The binder covered a mostly acidic surface of CutA, a bacterial cation tolerance protein, made up of helices, an adjoining loop and strands bearing aromatic side chains. The binder was an antibody Fv, and residues are numbered sequentially along each chain shown. All structures and outcomes here were computed, and none came from an experiment.

Target sequence: MTDTAIVVLCAVGGRDEASGIARALVERRLAACVQMTPIESWYRWDGAVQHETEAMLHIKTMRSRFAQLCETIESLHSYDVPEIVALPITDASPRYLEWVRQSVC

Starting design: VH: EVQLVQSGAEVKKPGSSVKVSCKASGYTLTGSKISWVRQAPGQGLEWMGVIIRSYGTTNYAQKFQGRVTITADESTSTAYMELSSLRSEDTAVYYCARRYKQRSDVKHYWGQGTLVTVSS VL: NFMLTQPHSVSESPGKTVTISCTRSSGSFDDNNLQWYQQRPGSAPTTVIYEKDKRASGVPDRFSGSIDSSSNSASLTISGLKTEDEADYYCQSIDIIDLERVFGGGTKLTVL

This is the structural model for those sequences.
């Protein structure tokens, strides 16, 4: 079975929390790289549309690491139901892809 | 109003097992983390482990790895902590705890505690 | 693996300010997993501070939390001390490698 590279998107309520999660994922070799961007979120909650500023983690890893990655995020993430979504990387430069693969082995 | 209600006190012999329950009344446990903490008489708090309901994932303190099992039953809104191969030093009050957080809506819950006495 | 060290006891007079320290032996505090709990005799603990410096619901604003990175120490500060604040106080942090939470040894606060 061929292991594939993925990017995982994870929304986090604040920058400090996002930084802690990012550090943990890299230190545990569950991600090769984690990048953080500020986001604004709109969603329905408690009968009304809510608006929040959050942080989005862009997590580069391999599909084979996704289960442990989710467990780690769930253990650290403050939300009861955090956003954790995997997208396949259909193409990447060969040297970058190899670096991702080696970083999580 | 949400409460965490634990099962009653137990007296156990060394070498046996105990299973403490923690029932959420007024709210389901779906999508939540339930932690277990114990406190020996006259001592401080000691973290035992957590279950994360979303995936059924558990994390245990290394000290208890192999002796503790934390589970949850969604249909009854009840979490369980089972500790096996009991010793006299396992005599303690056992607490369940939960933090609910969705965005800025944050609530903290603690069970009332369950005394487990291990004696010959 | 790390330990959290708290003073065994602290005391102070009503109306004054007390600070309870929590020193981490190795690794940095993770802001999101730094909590303070209060426990009165014969009662279950309650959460007073979560995520380093956020007050739990119903906790007065005279309770505050902070981290000093240079000493690798967290602090719970209680200003305007009241007799009802007399309790045991515990800090908690996480080992991000093992995902294991660790409590400090606890500090008995006496209000004279």
């Amino acid at each position: 079975m061929t292991d594939t590279a993925i990017v995982v998107l994870c929304a986090v309520g604040g920058r400090d929390e996002a930084s802690g999660i990012a550090r943990a994922l890299v230190e545990r070799r569950l991600a090769a790289c984690v990048q953080m961007t500020p986001i604004e979120s709109w969603y329905r909650w408690d009968g009304a549309v809510q608006h929040e500023t959050e942080a989005m983690l862009h997590i580069k890893t391999m599909r084979s690491r996704f289960a442990q990655l989710c467990e780690t995020i769930e253990s650290l993430h403050s939300y009861d139901v955090p956003e954790i979504v995997a997208l396949p990387i259909t193409d990447a430069s060969p040297r970058y892809l190899e670096w991702v693969r080696q970083s999580v082995c | 109003e949400v409460q965490l209600v634990q099962s009653g006190a137990e007296v156990k012999k060394p070498g046996s097992s105990v299973k403490v329950s923690c029932k959420a009344s007024g709210y389901t446990l779906t999508g939540s983390k339930i932690s277990w903490v114990r406190q020996a008489p006259g001592q401080g708090l000691e973290w035992m482990g957590v279950i994360i309901r979303s995936y059924g994932t558990t994390n245990y303190a290394q000290k208890f790895q192999g002796r503790v099992t934390i589970t949850a039953d969604e249909s009854t809104s009840t979490a369980y902590m089972e500790l096996s191969s009991l010793r006299s030093e396992d005599t303690a009050v056992y607490y369940c705890a939960r933090r609910y957080k969705q965005r800025s809506d944050v609530k903290h819950y603690w069970g009332q505690g369950t005394l487990v006495t291990v004696s010959s | 693996n790390f330990m959290l060290t708290q003073p065994h006891s602290v005391s102070e007079s009503p109306g004054k300010t007390v600070t309870i320290s929590c020193t981490r032996s190795s690794g940095s505090f993770d802001d999101n997993n730094l909590q303070w709990y209060q426990q009165r005799p014969g009662s279950a603990p309650t959460t007073v501070i979560y995520e380093k410096d956020k007050r739990a619901s119903g906790v007065p604003d005279r309770f505050s939390g902070s981290i000093d990175s240079s000493s690798n120490s967290a602090s719970l500060t209680i200003s305007g001390l009241k007799t009802e604040d007399e309790a045991d106080y515990y800090c908690q942090s996480i080992d991000i490698i093992d995902l294991e939470r660790v409590f400090g040894g606890g500090t008995k606060l006496t209000v004279l």

At the start, the heavy-chain CDR-H3 lay along target loop residues S78 to D80 and reached target Y43 and W45 on the strands. CDR-H1 and CDR-H2 met the target helix carrying E71, E74 and S75. The light-chain loops covered the end of that helix and the target's helical stretch from D16 to R28.

## Variant 1: heavy-chain K101Y

Heavy-chain K101Y was predicted to leave the complex about as stable as the starting design, and it was not kept. The tyrosine gave up the lysine's hydrogen bond to target S78, still lay against that residue, and added contact with target Y79. The backbone hydrogen bonds to target D80 survived, which may explain why so different a side chain was tolerated.

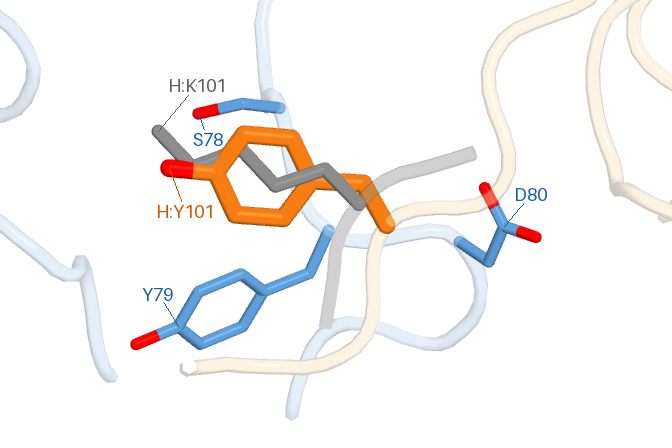
Heavy-chain K101Y is shown with the old side chain in gray, the new one in orange, and target S78, Y79 and D80 in blue. These views use one predicted model apiece and draw its polar contacts as dashes; some don't hold up in repeat predictions, and the text doesn't count them.

## Variant 2: heavy-chain K33L/Y55M

The heavy-chain pair K33L/Y55M was expected to hurt, so the starting design stood. Heavy-chain K33 had hydrogen-bonded to the backbone of target E74, S75 and H77, while heavy-chain Y55 had rested against target C70 and E74. A lysine suits the exposed carbonyls at the end of a helix, and a leucine side chain cannot bond to them. That loss was a plausible cause, but the variant could not be placed reliably on the target, and neither change was tried alone.

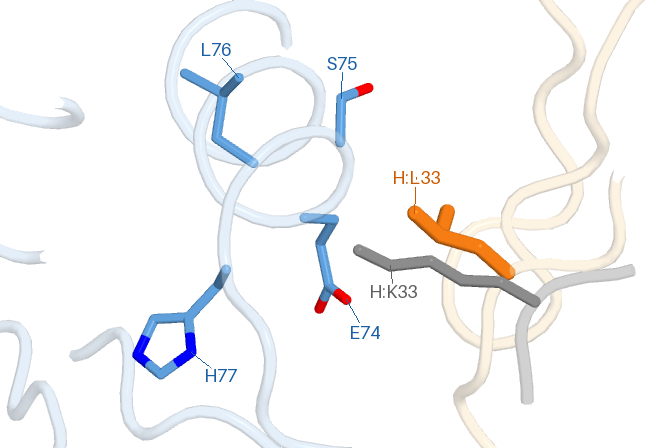
Heavy-chain K33L is shown beside target E74, S75, L76 and H77.

## Variant 3: heavy-chain R103Y

Heavy-chain R103Y was predicted to stabilize the complex and gave the best design so far. The arginine in CDR-H3 had formed a salt bridge with target E54 and a hydrogen bond to target Y43. The tyrosine lost both but settled against target Y43, E52, E54 and Y79. Next to it, heavy-chain Q102 gained hydrogen bonds to the backbone of target D80 and V81. An aromatic ring apparently fitted well among the target's tyrosines and may have seated the whole loop better.

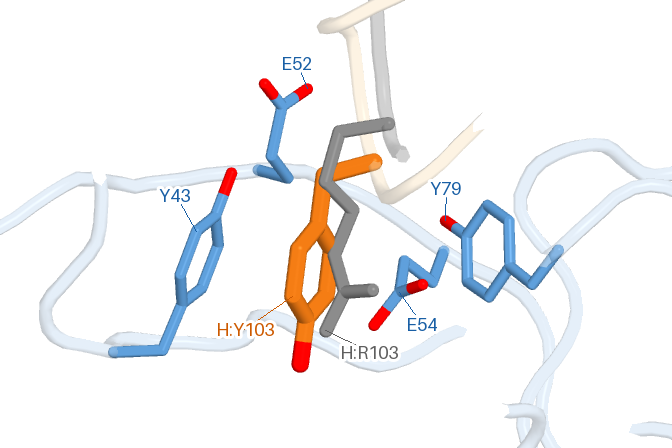
Heavy-chain R103Y is shown with target Y43, E52, E54 and Y79.

## Variant 4: heavy-chain T57R

Added to the design carrying heavy-chain Y103, heavy-chain T57R was predicted to destabilize the complex and was dropped. Both threonine and arginine lay against target E71, and the new positive charge formed no salt bridge. The contacts did not explain the setback, though a long, flexible side chain may have been costly to accommodate.

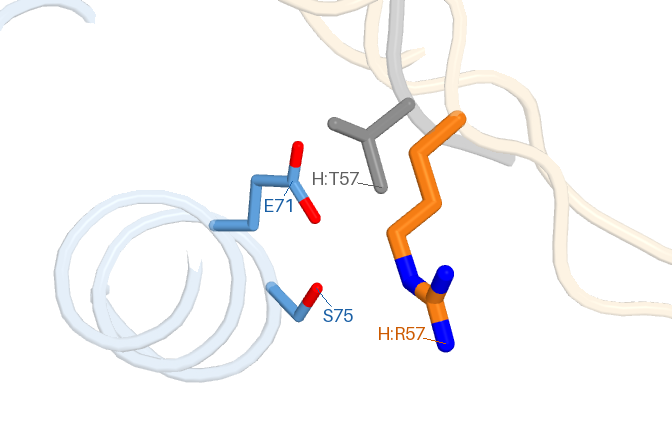
Heavy-chain T57R is shown near target E71 and S75.

## Variant 5: heavy-chain Q102W

Heavy-chain Q102W was expected to hurt and was set aside. The glutamine had touched target W45 and V81 while hydrogen-bonding to the backbone of target D80 and V81. Tryptophan retained only the contact with target W45. The larger ring probably could not make up for an amide that satisfied the target's exposed backbone.

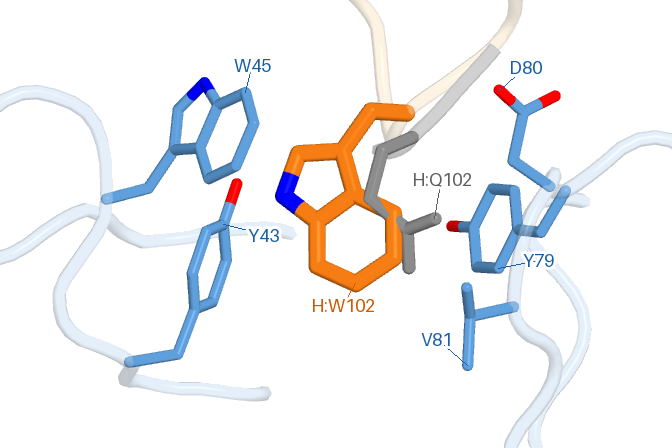
Heavy-chain Q102W is shown among target Y43, W45, Y79, D80 and V81.

## Variant 6: heavy-chain Y100I

With heavy-chain Y100I, the prediction was a destabilized complex, and the tyrosine stayed. Its ring had lain against target W45 and D80, whereas isoleucine only grazed D80. Heavy-chain Q102 also lost contact with target V81. The shorter, branched side chain seemed to lack the reach to fill this space and support the rest of the loop.

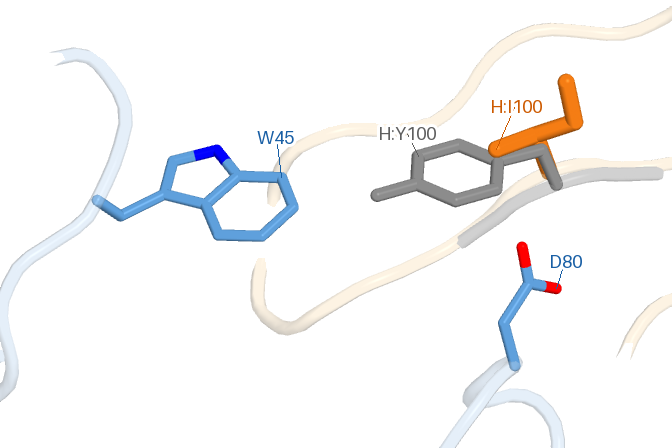
Heavy-chain Y100I is shown with target W45 and D80.

## Variant 7: light-chain N32G

Light-chain N32G was expected to help and was carried forward. The asparagine in CDR-L1 had rested against target E17, while the glycine made only marginal contact with target D16. No new contact accounted for the gain. Removing the side chain may have eased crowding beside the helix or let the loop take a more favorable shape.

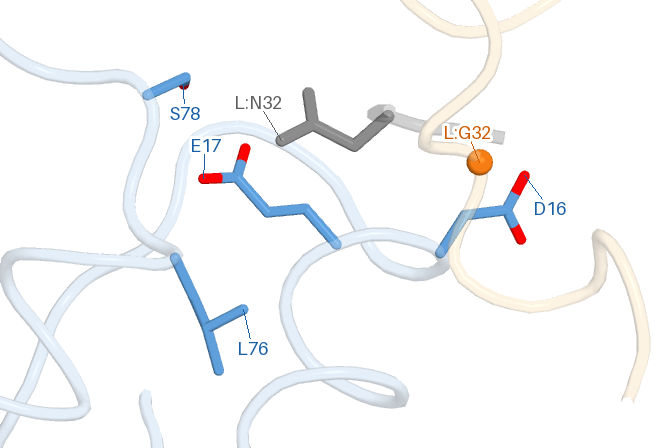
Light-chain N32G is shown near target D16, E17, L76 and S78.

## Variant 8: heavy-chain R98H/light-chain I97N

Together, heavy-chain R98H/light-chain I97N were predicted to destabilize the complex, and neither was kept. Histidine, shorter than arginine and mostly neutral, lost the salt bridge with target D80. The asparagine preserved a backbone hydrogen bond to target R28 but lost the isoleucine's contact with target E27. Either loss, or both, could have been responsible.

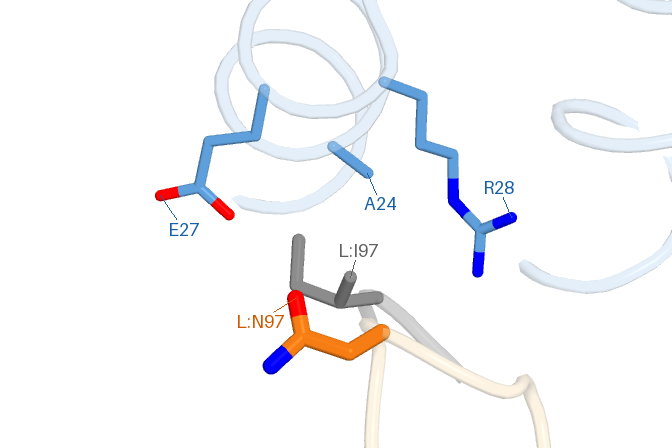
Light-chain I97N is shown beside target A24, E27 and R28.

## Variant 9: heavy-chain S104R

Heavy-chain S104R was expected neither to help nor to hurt, leaving the best design so far unchanged. The serine's hydrogen bond to target E52 became a salt bridge, and the arginine also bonded to the backbone of target H51. Such polar contacts compete with water, and the cost of ordering a long side chain may have canceled their benefit.

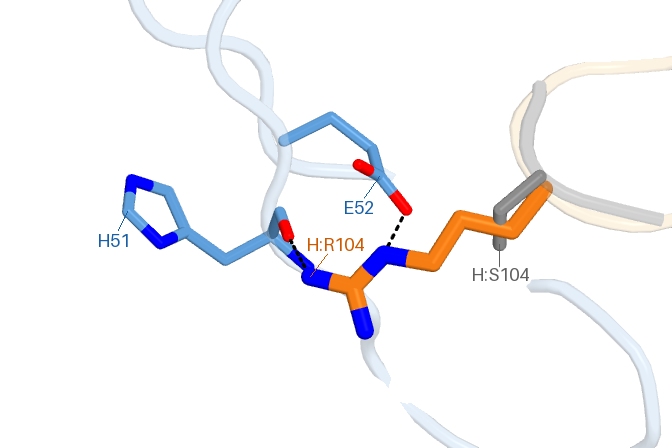
Heavy-chain S104R is shown with target H51 and E52.

## Variant 10: heavy-chain G31R

Predicted stability hardly moved with heavy-chain G31R, so the glycine remained. Both residues at this CDR-H1 position only brushed target D80. The arginine formed no salt bridge, suggesting that the position was poorly placed to use the nearby negative charge.

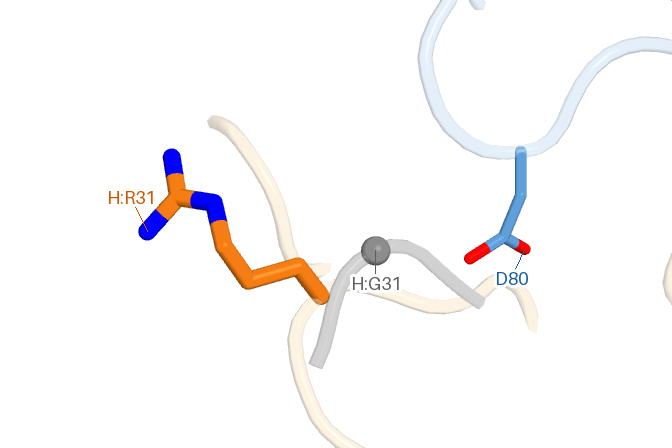
Heavy-chain G31R is shown near target D80.

## Variant 11: heavy-chain S104Q/light-chain D30E

The combination heavy-chain S104Q/light-chain D30E was predicted to make little difference and was not adopted. The glutamine kept a hydrogen bond to target E52 and added one to target Q50. The glutamate, like the aspartate before it, scarcely reached target D16. Extra polar contacts from heavy-chain position 104 again brought no evident gain, although the paired changes could have offset each other.

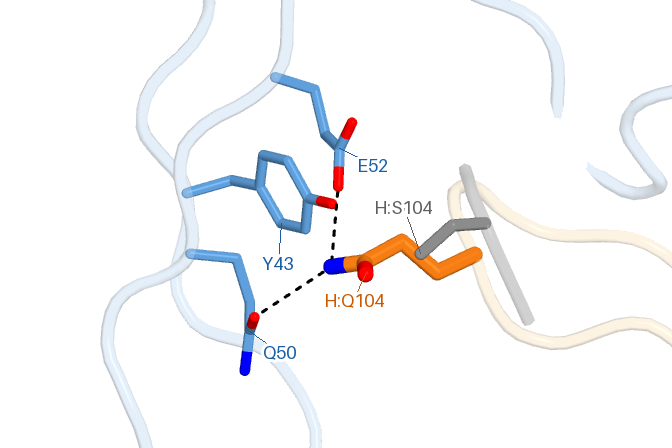
Heavy-chain S104Q is shown with target Y43, Q50 and E52.

## Variant 12: light-chain K52H

Light-chain K52H was predicted to destabilize the complex severely and was discarded. The lysine in CDR-L2 had formed a salt bridge with target D16, and the histidine touched that residue without pairing with its charge. Light-chain D31 now sat close to the same aspartate, and light-chain I96 lost contact with target G20 and L76. The lysine probably both anchored this edge and offset the repulsion between acidic surfaces.

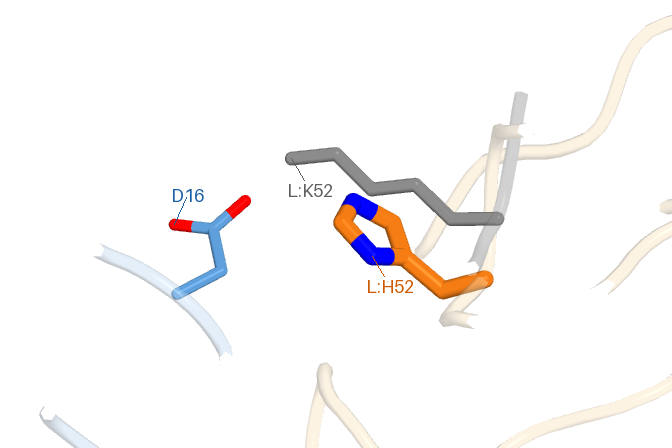
Light-chain K52H is shown beside target D16.

## Variant 13: light-chain N33Y

Light-chain N33Y was expected to help, and it joined the best design so far. The asparagine had made no consistent contact with the target. The tyrosine reached target E17 and L76 and hydrogen-bonded to the L76 backbone, so its ring and hydroxyl likely made use of an empty space between the helices. Elsewhere, light-chain R101 gained a hydrogen bond to target S75, and heavy-chain Y55 lost contact with target C70.

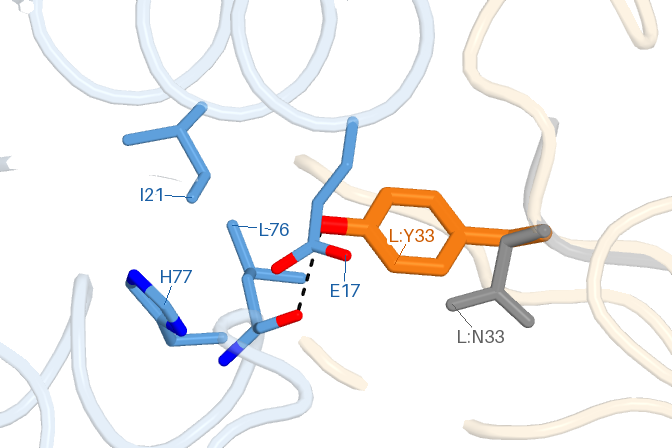
Light-chain N33Y is shown among target E17, I21, L76 and H77.

## Variant 14: heavy-chain Y55S/D105T

Heavy-chain Y55S/D105T was predicted to stabilize the complex, and both changes were kept. By this stage, neither tyrosine nor serine at heavy-chain position 55 held a steady contact. The aspartate had only skimmed target W45, whereas the threonine lay against it and formed a hydrogen bond. Heavy-chain T57 gained a hydrogen bond to target E71, while heavy-chain Y103 and S104 lost their contacts with target E54 and E52, respectively. A small neutral side chain plausibly suited the tryptophan better than a carboxylate, but the gain could not be assigned to either change alone.

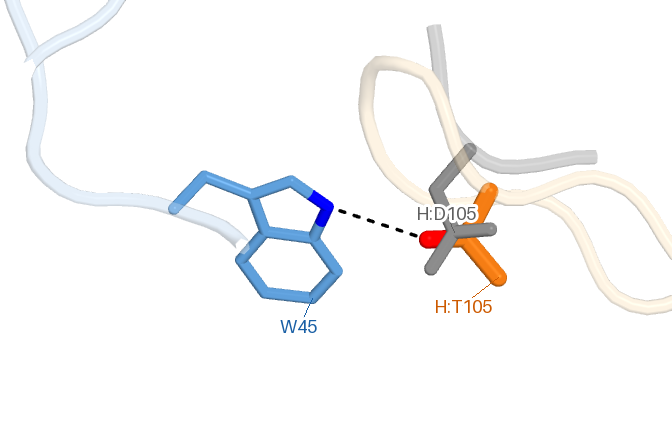
Heavy-chain D105T is shown next to target W45.

## Variant 15: light-chain L99W

Light-chain L99W was expected to hurt, and the leucine was retained. Tryptophan kept the contacts with target R28, S75 and L76 and added one with target T72. However, heavy-chain N59 lost its hydrogen bond to target S75, light-chain R101 lost its bond to that residue's backbone, and heavy-chain T105 no longer lay against target W45. The bulky ring may have pushed its neighbors out of position.

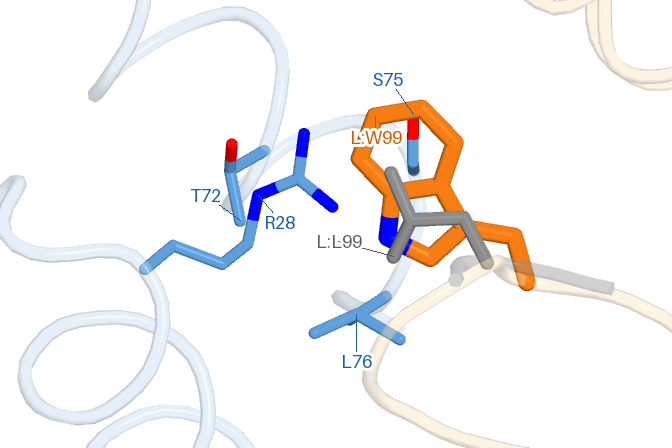
Light-chain L99W is shown with target R28, T72, S75 and L76.

## The final design and the target's preferences

The best design overall came from variant 14 and carried heavy-chain Y55S/R103Y/D105T and light-chain N32G/N33Y. Together these changes were predicted to stabilize the complex greatly relative to the start, and the interface was modelled with confidence.

Final design: VH: EVQLVQSGAEVKKPGSSVKVSCKASGYTLTGSKISWVRQAPGQGLEWMGVIIRSSGTTNYAQKFQGRVTITADESTSTAYMELSSLRSEDTAVYYCARRYKQYSTVKHYWGQGTLVTVSS VL: NFMLTQPHSVSESPGKTVTISCTRSSGSFDDGYLQWYQQRPGSAPTTVIYEKDKRASGVPDRFSGSIDSSSNSASLTISGLKTEDEADYYCQSIDIIDLERVFGGGTKLTVL

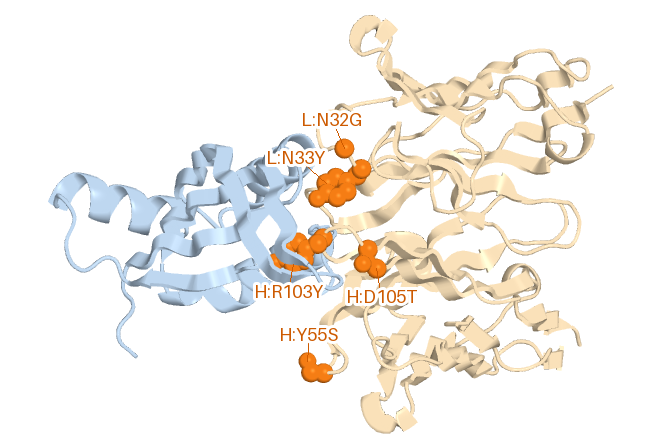
The whole final complex is shown with the target in pale blue, the binder in pale orange, and the side chains that differ from the start as orange spheres.

The predictions favored a CDR-H3 fitted closely to target Y43, W45 and the Y79 to V81 loop. That meant tyrosines at heavy-chain positions 100 and 103 and a glutamine at 102 to bond with the target backbone. Heavy-chain position 101 held target D80 through its backbone and accepted lysine or tyrosine. Support for heavy-chain R98 opposite target D80, and for the small, neutral heavy-chain T105 against target W45, came only from paired changes, as did that for heavy-chain K33 and light-chain I97.

Along the helices, the predictions favored a positive side chain at light-chain position 52 facing target D16, glycine at light-chain 32, and tyrosine at light-chain 33 reaching target L76. A moderately sized leucine at light-chain 99 preserved the hydrogen bonds around target S75.

Arginine placed near the target's acidic residues offered no predicted benefit at heavy-chain positions 31 and 104 and was expected to hurt at 57. The predictions also argued against tryptophan at heavy-chain 102 or light-chain 99, against isoleucine at heavy-chain 100, and most strongly against giving up the salt bridge between light-chain K52 and target D16.